User: The target is a bacterial HEAT repeat domain-containing protein.

Target sequence: MGPFRETWTKAEVEAVIARGDPAELLYVPLVVSLDPPGRVWAEQICLRLAGHPSPDVRGNALLGLGHLARIFRSLHRRRVQPAIEAGLQDRDPGVRGHASSAAEDVAWYLGWVLAGREHTRGRPVCPR

Starting minibinder: MTFPERLEAILRELLAQGLSHVEFLVRSDIHIRALIEEAKDRLSPDERNQTMAELYGLADAVVDEEFPGPLTAAEMVALNRLSRREEDGQ

Here is the predicted structure of the unmutated complex.
Amino acid sequence: MGPFRETWTKAEVEAVIARGDPAELLYVPLVVSLDPPGRVWAEQICLRLAGHPSPDVRGNALLGLGHLARIFRSLHRRRVQPAIEAGLQDRDPGVRGHASSAAEDVAWYLGWVLAGREHTRGRPVCPR
Amino acid sequence: MTFPERLEAILRELLAQGLSHVEFLVRSDIHIRALIEEAKDRLSPDERNQTMAELYGLADAVVDEEFPGPLTAAEMVALNRLSRREEDGQ
């Protein structure tokens, strides 16, 4: 998956972040959220990248937060909710799509109801 | 003692040490992961998920009370460095 092989270390993730190439960075949220060593570290990596100037990087960071909601059944709401809400209002339509996916995940797994999620007229029914 | 009660005692002890925001985040996560690992063979998937939610929720509440505000860029770098150090057995 990009600059990462079958396994990865926190040091490798930091090296990719330090190099700063968006073509590599966009893979960071995906790898840390699919096999997270713990919630705190993985969550902070995704939050750090959710503000990145590249829409591919920040969109994947938001998607990663949704993955962590599924895995840990918790996220730090004070920090995560504003990041997803900002993504729902992002100028980039791809970022808005990833933010919508993350919003659905936190609604489903954590029970959060976020501002800006209401997008279909009277439609959203989530199975339990 | 329940796992939430054990974590509360651990978090109280960590606060007594006067840890920085970053140190508290790293140390509390280590203890949460250790508690989940201790219980993994005894818990159903639903019980494990509920326990994770409870333990991280307790730590998040302490963070919100004791360390208001977002992490700075420098603190985020320090978080990653300290987490690597802990992973290397230090």

All structures and mutation effects here are computed predictions, not measurements.

The first trial is A53L + V63N + L71V. In the binder's helix 3, Ala53 rests against target Arg73 and Val63 grazes target His76 and Arg78, while loop residue Leu71 brushes target Arg79. Does this bring stronger predicted binding?

Reply: No, predicted binding weakens sharply, so the starting design remains the incumbent, the best so far. The binder shifts: its Val71 meets target Gln44, its Leu53 only skims target Arg73 and Ser74, and hydrogen bonds to target Arg78 and Glu14 disappear. Leucine may be too bulky there, though no mutation is tested alone.

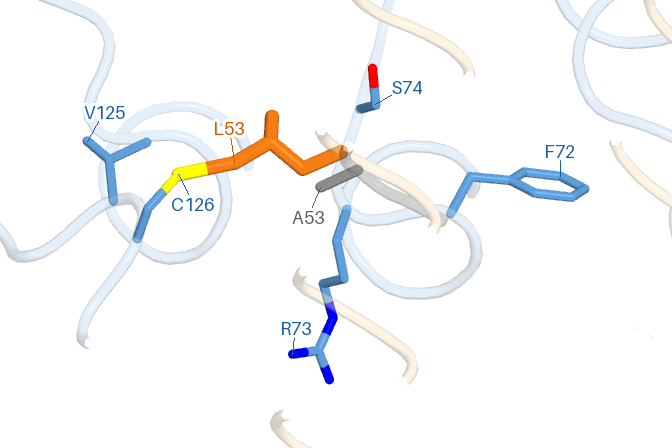
A53L near target Phe72, Arg73 and Ser74, with the old side chain gray, the new one orange and target residues blue. Each close-up shows one of several predicted models, with close polar atoms joined by dashes; the text counts only contacts that most of the models share.

User: Does R33Y + F67H + R84G improve or worsen predicted binding? Binder Arg33, in helix 2, grazes target Pro37 and Gly38. The backbone of loop residue Phe67 hydrogen-bonds to target Arg78, and Arg84, in helix 4, lies against target Lys10 and Ala11.

Reply: It worsens it greatly in the model. Binder Tyr33 and His67 keep the old contacts, but Gly84 hardly reaches the target, and binder Asn80 loses its hydrogen bond to target Glu14. Glycine may loosen this part of helix 4.

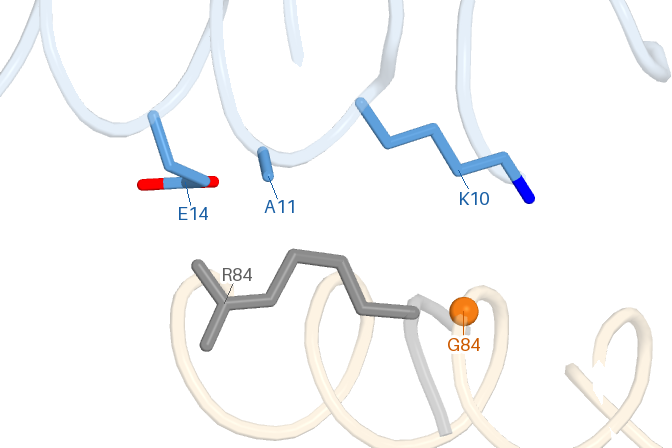
R84G beside target Lys10, Ala11 and Glu14.

User: In helix 2, binder Leu25 brushes target Val40 and Asp29 rests on it. In helix 4, Glu87 meets target Lys10. Should I expect L25F + D29E + E87N to leave binding intact or change it?

Reply: Expect a change for the worse. Binder Phe25 settles against target Val40, and Glu29 hydrogen-bonds to the backbone of target Arg39 and Val40. However, binder Asn87 largely lets go of target Lys10, and hydrogen bonds to target Arg78 and Glu14 vanish. Removing an acid beside a lysine may contribute.

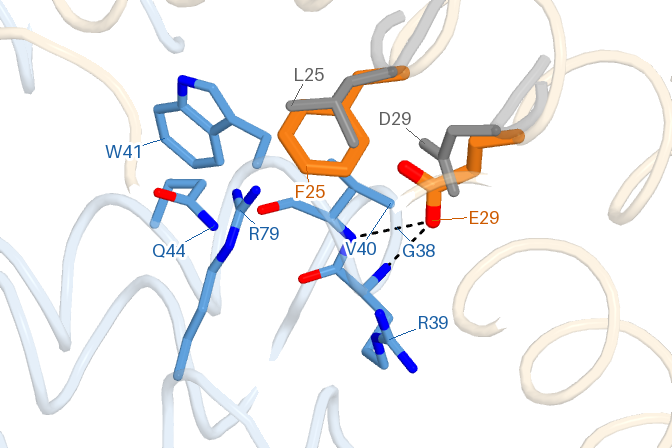
D29E and L25F near target Gly38, Arg39 and Val40.

User: Suppose D64E + M76E + N80K were introduced. Binder Asp64, in helix 3, hydrogen-bonds to target His76 and forms a salt bridge with target Arg78. In helix 4, Met76 grazes target Arg48, and Asn80 hydrogen-bonds to target Glu14 and Trp41. What would happen?

Reply: Binding would probably weaken severely. No reliable bound arrangement emerges, so there are no new contacts to read. Longer side chains at binder positions 64 and 80 might overshoot their partners.

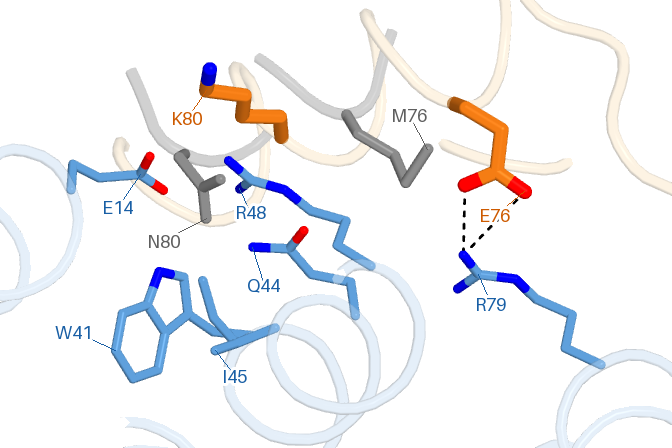
N80K and M76E near target Glu14, Trp41 and Arg48.

User: Briefly, what is the expected effect of D29E + Y56L + V77N? Binder Asp29 touches target Val40, Tyr56 in helix 3 lies against target Arg39 and Phe72, and Val77 in helix 4 skims target Arg48.

Reply: It is expected to diminish binding. Binder Glu29 and Asn77 gain hydrogen bonds to the target's Arg39 backbone and Arg48, respectively. But binder Leu56 no longer reaches target Phe72, and binder Asn49 and Met52 lose hold of target Arg73 and Phe72. The broad tyrosine ring probably helps seat helix 3.

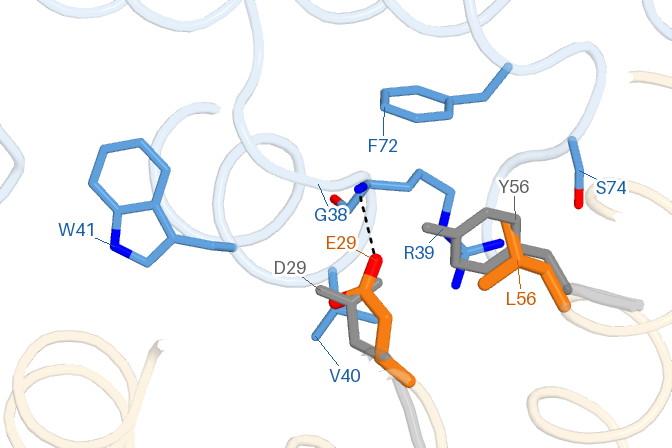
D29E and Y56L near target Arg39, Val40 and Phe72.

User: Does L25R + D64S + L79Y strengthen predicted binding? Binder Leu25 brushes target Val40, Asp64 holds target His76 and Arg78, and Leu79 in helix 4 nestles against target Val40 and Gln44.

Reply: No, predicted binding falls steeply, and the binder cannot be placed with confidence. Serine cannot form the salt bridge, and arginine and tyrosine may crowd the nonpolar contact around target Val40.

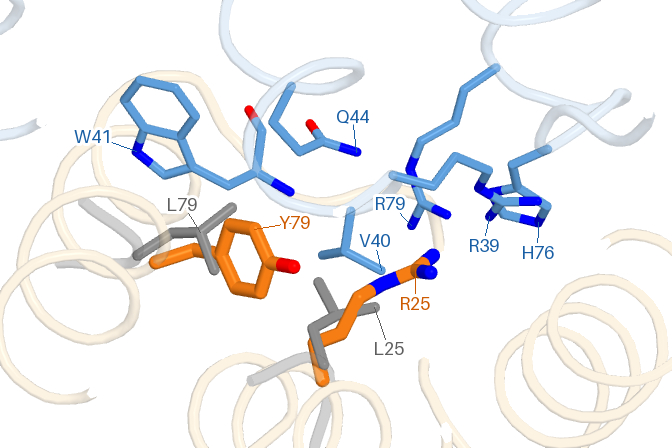
L79Y and L25R, overlaid on the incumbent's pose, near target Val40, Trp41 and Gln44.

User: Along helix 3, binder Asn49 and Ala53 touch target Arg73, and Tyr56 spans target Arg39 and Phe72. Is N49Y + A53Y + Y56Q predicted to improve or worsen binding?

Reply: To worsen it considerably, leaving the complex uncertain. Plausibly, the trial adds rings where space is short while removing the one that fits.

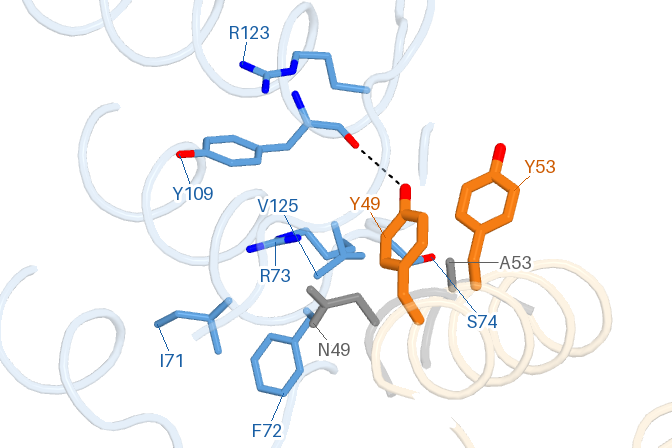
N49Y and A53Y near target Ile71, Phe72 and Arg73.

User: Should I expect N49S + D60S + V63P to leave binding intact? Also in helix 3, binder Asp60 forms a salt bridge with target Arg39 and touches target His76. Binder Asn49 meets target Arg73, and Val63 grazes target His76 and Arg78.

Reply: No, expect it to become much worse, with no dependable placement. Serine forfeits the charge pairing, and proline could distort the helix.

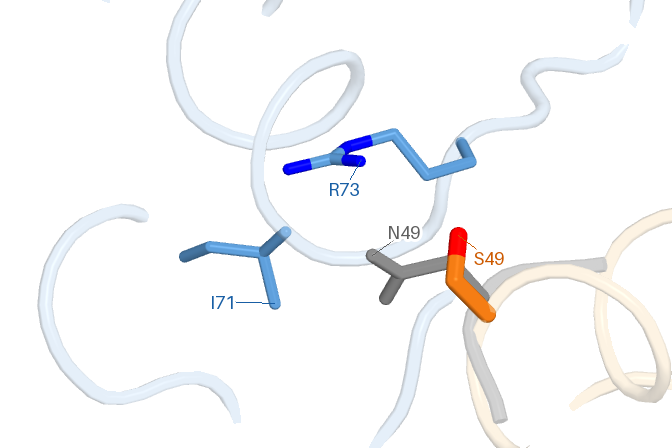
N49S, overlaid on the incumbent's pose, beside target Ile71 and Arg73.

User: Suppose the binder carried L25I + D29Q + S83R. Its Leu25 and Asp29 border target Val40, and Ser83 in helix 4 lightly touches target Lys10 and Trp41. What happens?

Reply: Binding would probably weaken a great deal, and the model settles on no convincing complex. A large, positive arginine beside target Lys10 is one possible cause.

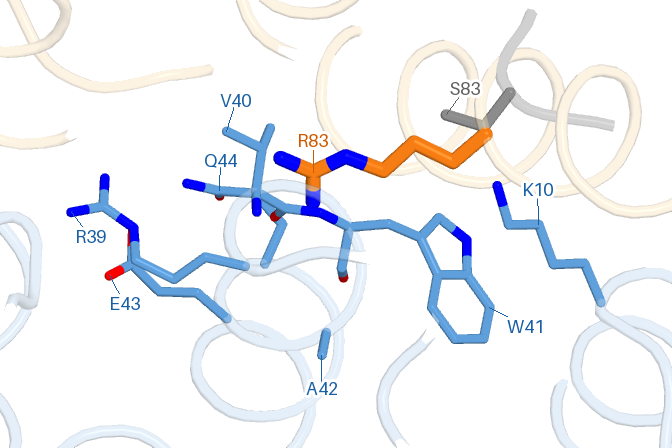
S83R, overlaid on the incumbent's pose, near target Lys10, Val40 and Trp41.

User: What is the expected effect of D29Y + R33T + N49D? Binder Asp29 rests on target Val40, Arg33 skims target Pro37 and Gly38, and Asn49 meets target Arg73.

Reply: It is expected to diminish binding drastically. The binder's position is unresolved, so contacts cannot explain why, though tyrosine may be too large for position 29.

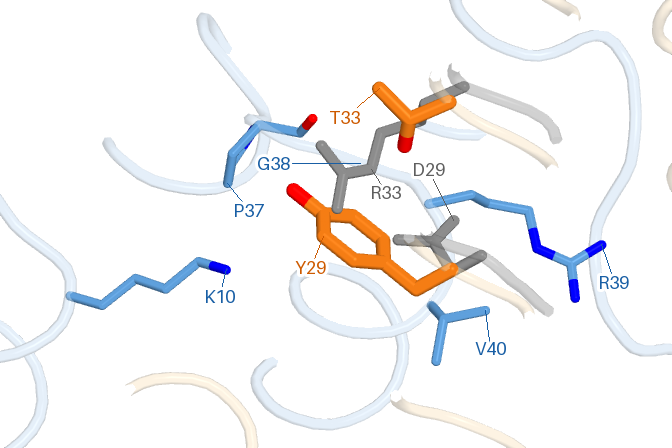
D29Y and R33T, overlaid on the incumbent's pose, near target Pro37, Gly38 and Val40.

User: Does L79S + S83Q + E86K bring stronger predicted binding? In helix 4, binder Leu79 lies against target Val40 and Gln44, Ser83 grazes target Lys10 and Trp41, and Glu86 brushes target Lys10.

Reply: No, predicted binding is far weaker. Binder Ser79 and Gln83 make only glancing contact, Lys86 makes nothing lasting, and Asn80 loses its hydrogen bonds to target Glu14 and Trp41. Helix 4 probably needs a sizeable nonpolar anchor at 79.

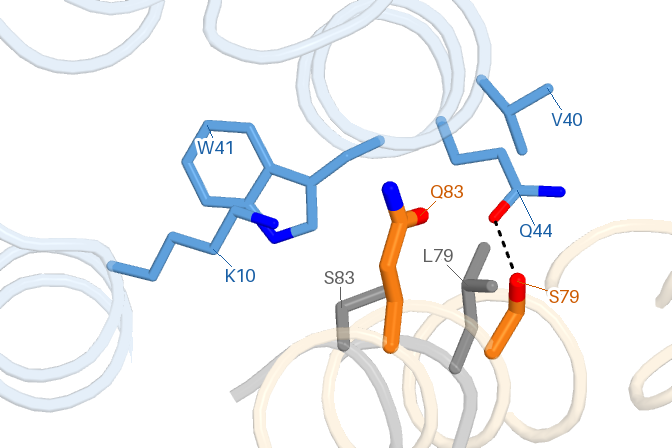
L79S and S83Q near target Lys10, Val40, Trp41 and Gln44.

User: Binder Leu25 brushes target Val40, Ala53 touches target Arg73, and Glu87 meets target Lys10. Does L25F + A53P + E87Y improve or worsen predicted binding?

Reply: It worsens it markedly in the prediction. The new residues keep those partners, and binder Phe25 adds target Gln44. Yet binder Asn49 leaves target Arg73, and Asn80 loses its bond to target Glu14. Proline may strain helix 3, and tyrosine lacks a charge to complement the lysine.

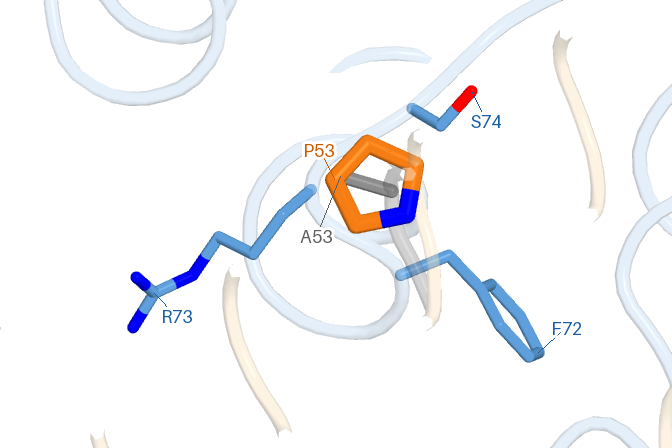
A53P beside target Phe72, Arg73 and Ser74.

User: Should I expect R33T + D60S + G69D to change binding? Binder Arg33 skims target Pro37 and Gly38, Asp60 pairs with target Arg39, and loop residue Gly69 grazes target Arg78.

Reply: Yes, expect a large change for the worse, without a trustworthy pose. Both trials containing D60S end this way, suggesting that the salt bridge matters, although other mutations accompany it each time.

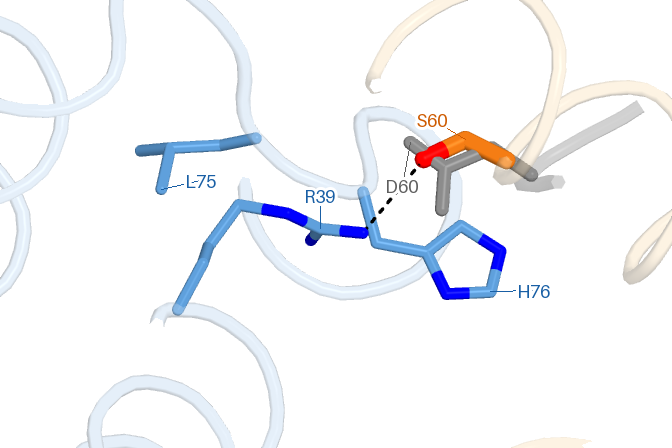
D60S near target Arg39, Leu75 and His76.

User: Suppose A73E + R84E + G89A were introduced into helix 4. Binder Arg84 lies against target Lys10 and Ala11, while Ala73 and Gly89 have no lasting target contact. What would happen?

Reply: Binding would likely improve, and this becomes the incumbent. Binder Glu84 stays against target Lys10, Ser83 gains a hydrogen bond to that lysine, and Asn80 settles against target Trp41. Binder Glu73 and Ala89 form no stable contacts. Reversing the charge at 84 plausibly replaces repulsion with attraction, and alanine may steady the helix end.

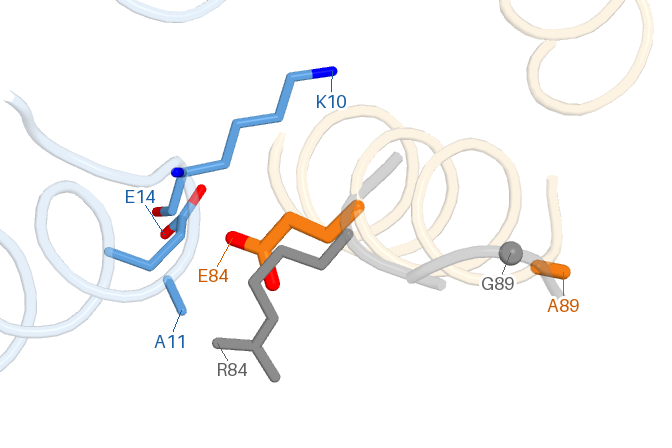
R84E and G89A, with target Lys10, Ala11 and Glu14.

User: What is the expected effect of L25F + Y56H + L71M on this incumbent? Binder Leu25 brushes target Val40, Tyr56 spans target Arg39 and Phe72, and Leu71 now rests on target Gln44.

Reply: It is expected to diminish binding greatly, so the incumbent stands. Binder His56 keeps both partners and Phe25 meets target Val40 and Gln44, but Met71 only skims the target. The recent gains at target Trp41 and Lys10 disappear. Phenylalanine might nudge helix 4 aside, though the contacts single out no cause.

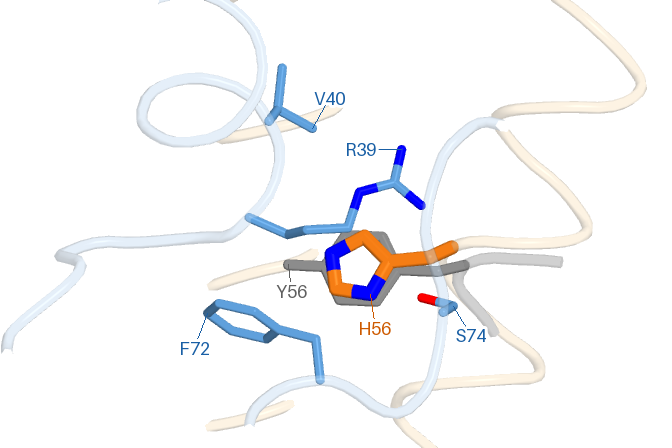
Y56H near target Arg39, Val40 and Phe72.

User: Does D29E + L79M + N80T give stronger predicted binding than the incumbent? Binder Asp29 touches target Val40, Leu79 touches target Val40 and Gln44, and Asn80 now lies against target Trp41 and Ile45.

Reply: Yes, stronger binding is predicted, and these mutations carry forward. Binder Glu29 hydrogen-bonds to the backbone of target Arg39, Val40 and Trp41. Binder Met79 lies against target Trp41 and Gln44, while Thr80 hydrogen-bonds to that tryptophan and meets target Lys10 and Glu14. Binder Phe67 loses its bond to target Arg78.

Glutamate's extra reach seems to suit the exposed backbone. But D29E also appears in two trials with weaker predictions, so its companions evidently matter.

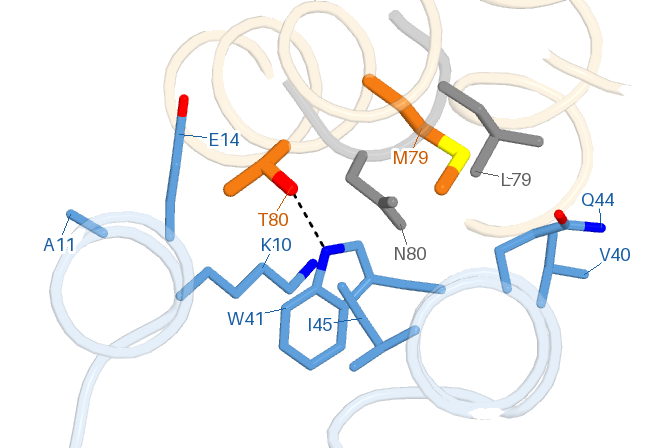
N80T and L79M near target Lys10, Glu14, Trp41 and Gln44.

User: In the incumbent, binder Gln50 in helix 3 touches target Arg128, Gly69's backbone hydrogen-bonds to target Arg79, and Met76 rests on target Arg48. Does Q50R + G69E + M76G improve or worsen predicted binding?

Reply: It improves it in the model, giving a new incumbent. Binder Arg50 has no lasting contact and Glu69 only brushes target Arg79, but binder Pro68's backbone now bonds to that arginine, with Pro70 alongside. Binder Gly76 hydrogen-bonds through its backbone to target Arg48, and Met79 regains target Val40. Removing the side chain at 76 may let helix 4 sit closer.

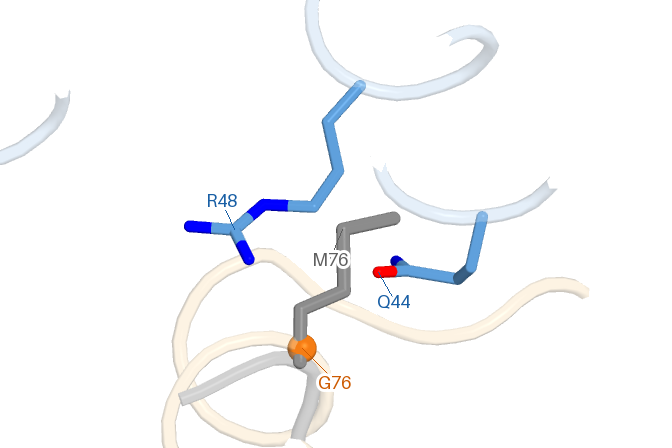
M76G beside target Gln44 and Arg48.

User: Which design is best overall?

Reply: This incumbent, carrying D29E + Q50R + G69E + A73E + M76G + L79M + N80T + R84E + G89A. It is predicted to bind far better than the starting design, with a confidently modelled interface.

Its sequence: MTFPERLEAILRELLAQGLSHVEFLVRSEIHIRALIEEAKDRLSPDERNRTMAELYGLADAVVDEEFPEPLTEAEGVAMTRLSEREEDAQ

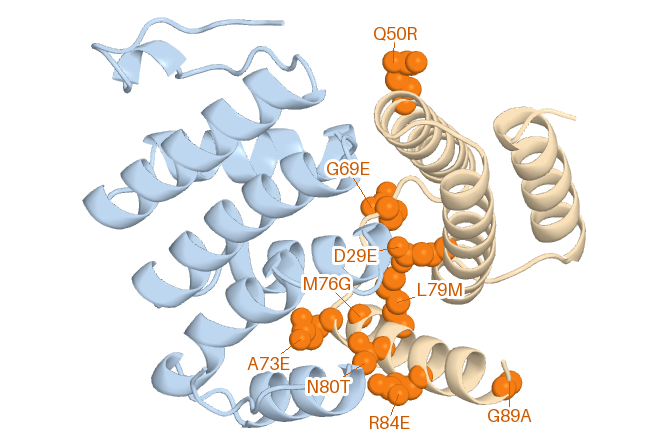
The whole final complex, with the target pale blue, the binder pale orange and side chains that differ from the start as orange spheres.

User: What does this target want from a binder?

Reply: The predictions favor acidic side chains facing its positive charges: binder Asp60 at target Arg39, Asp64 at target His76 and Arg78, Glu73 at target Arg48, and Glu84 and Glu87 at target Lys10. Binder Glu29 caps the backbone of target Arg39 to Trp41.

They also favor fitted nonpolar contacts: binder Tyr56 and Met52 against target Phe72, and Leu25 and Met79 around target Val40. Compact residues suit the close approaches, with binder Ala53 at target Arg73, Gly76 at target Arg48, Thr80 at target Glu14 and Trp41, and Ser83 at target Lys10.

The predictions discourage prolines in helix 3, bulk at binder positions 25, 53 and 83, replacing Tyr56, shrinking 79 to serine, and removing the acids at 60, 64 or 87. Because mutations always come in groups, each single-position preference remains an inference.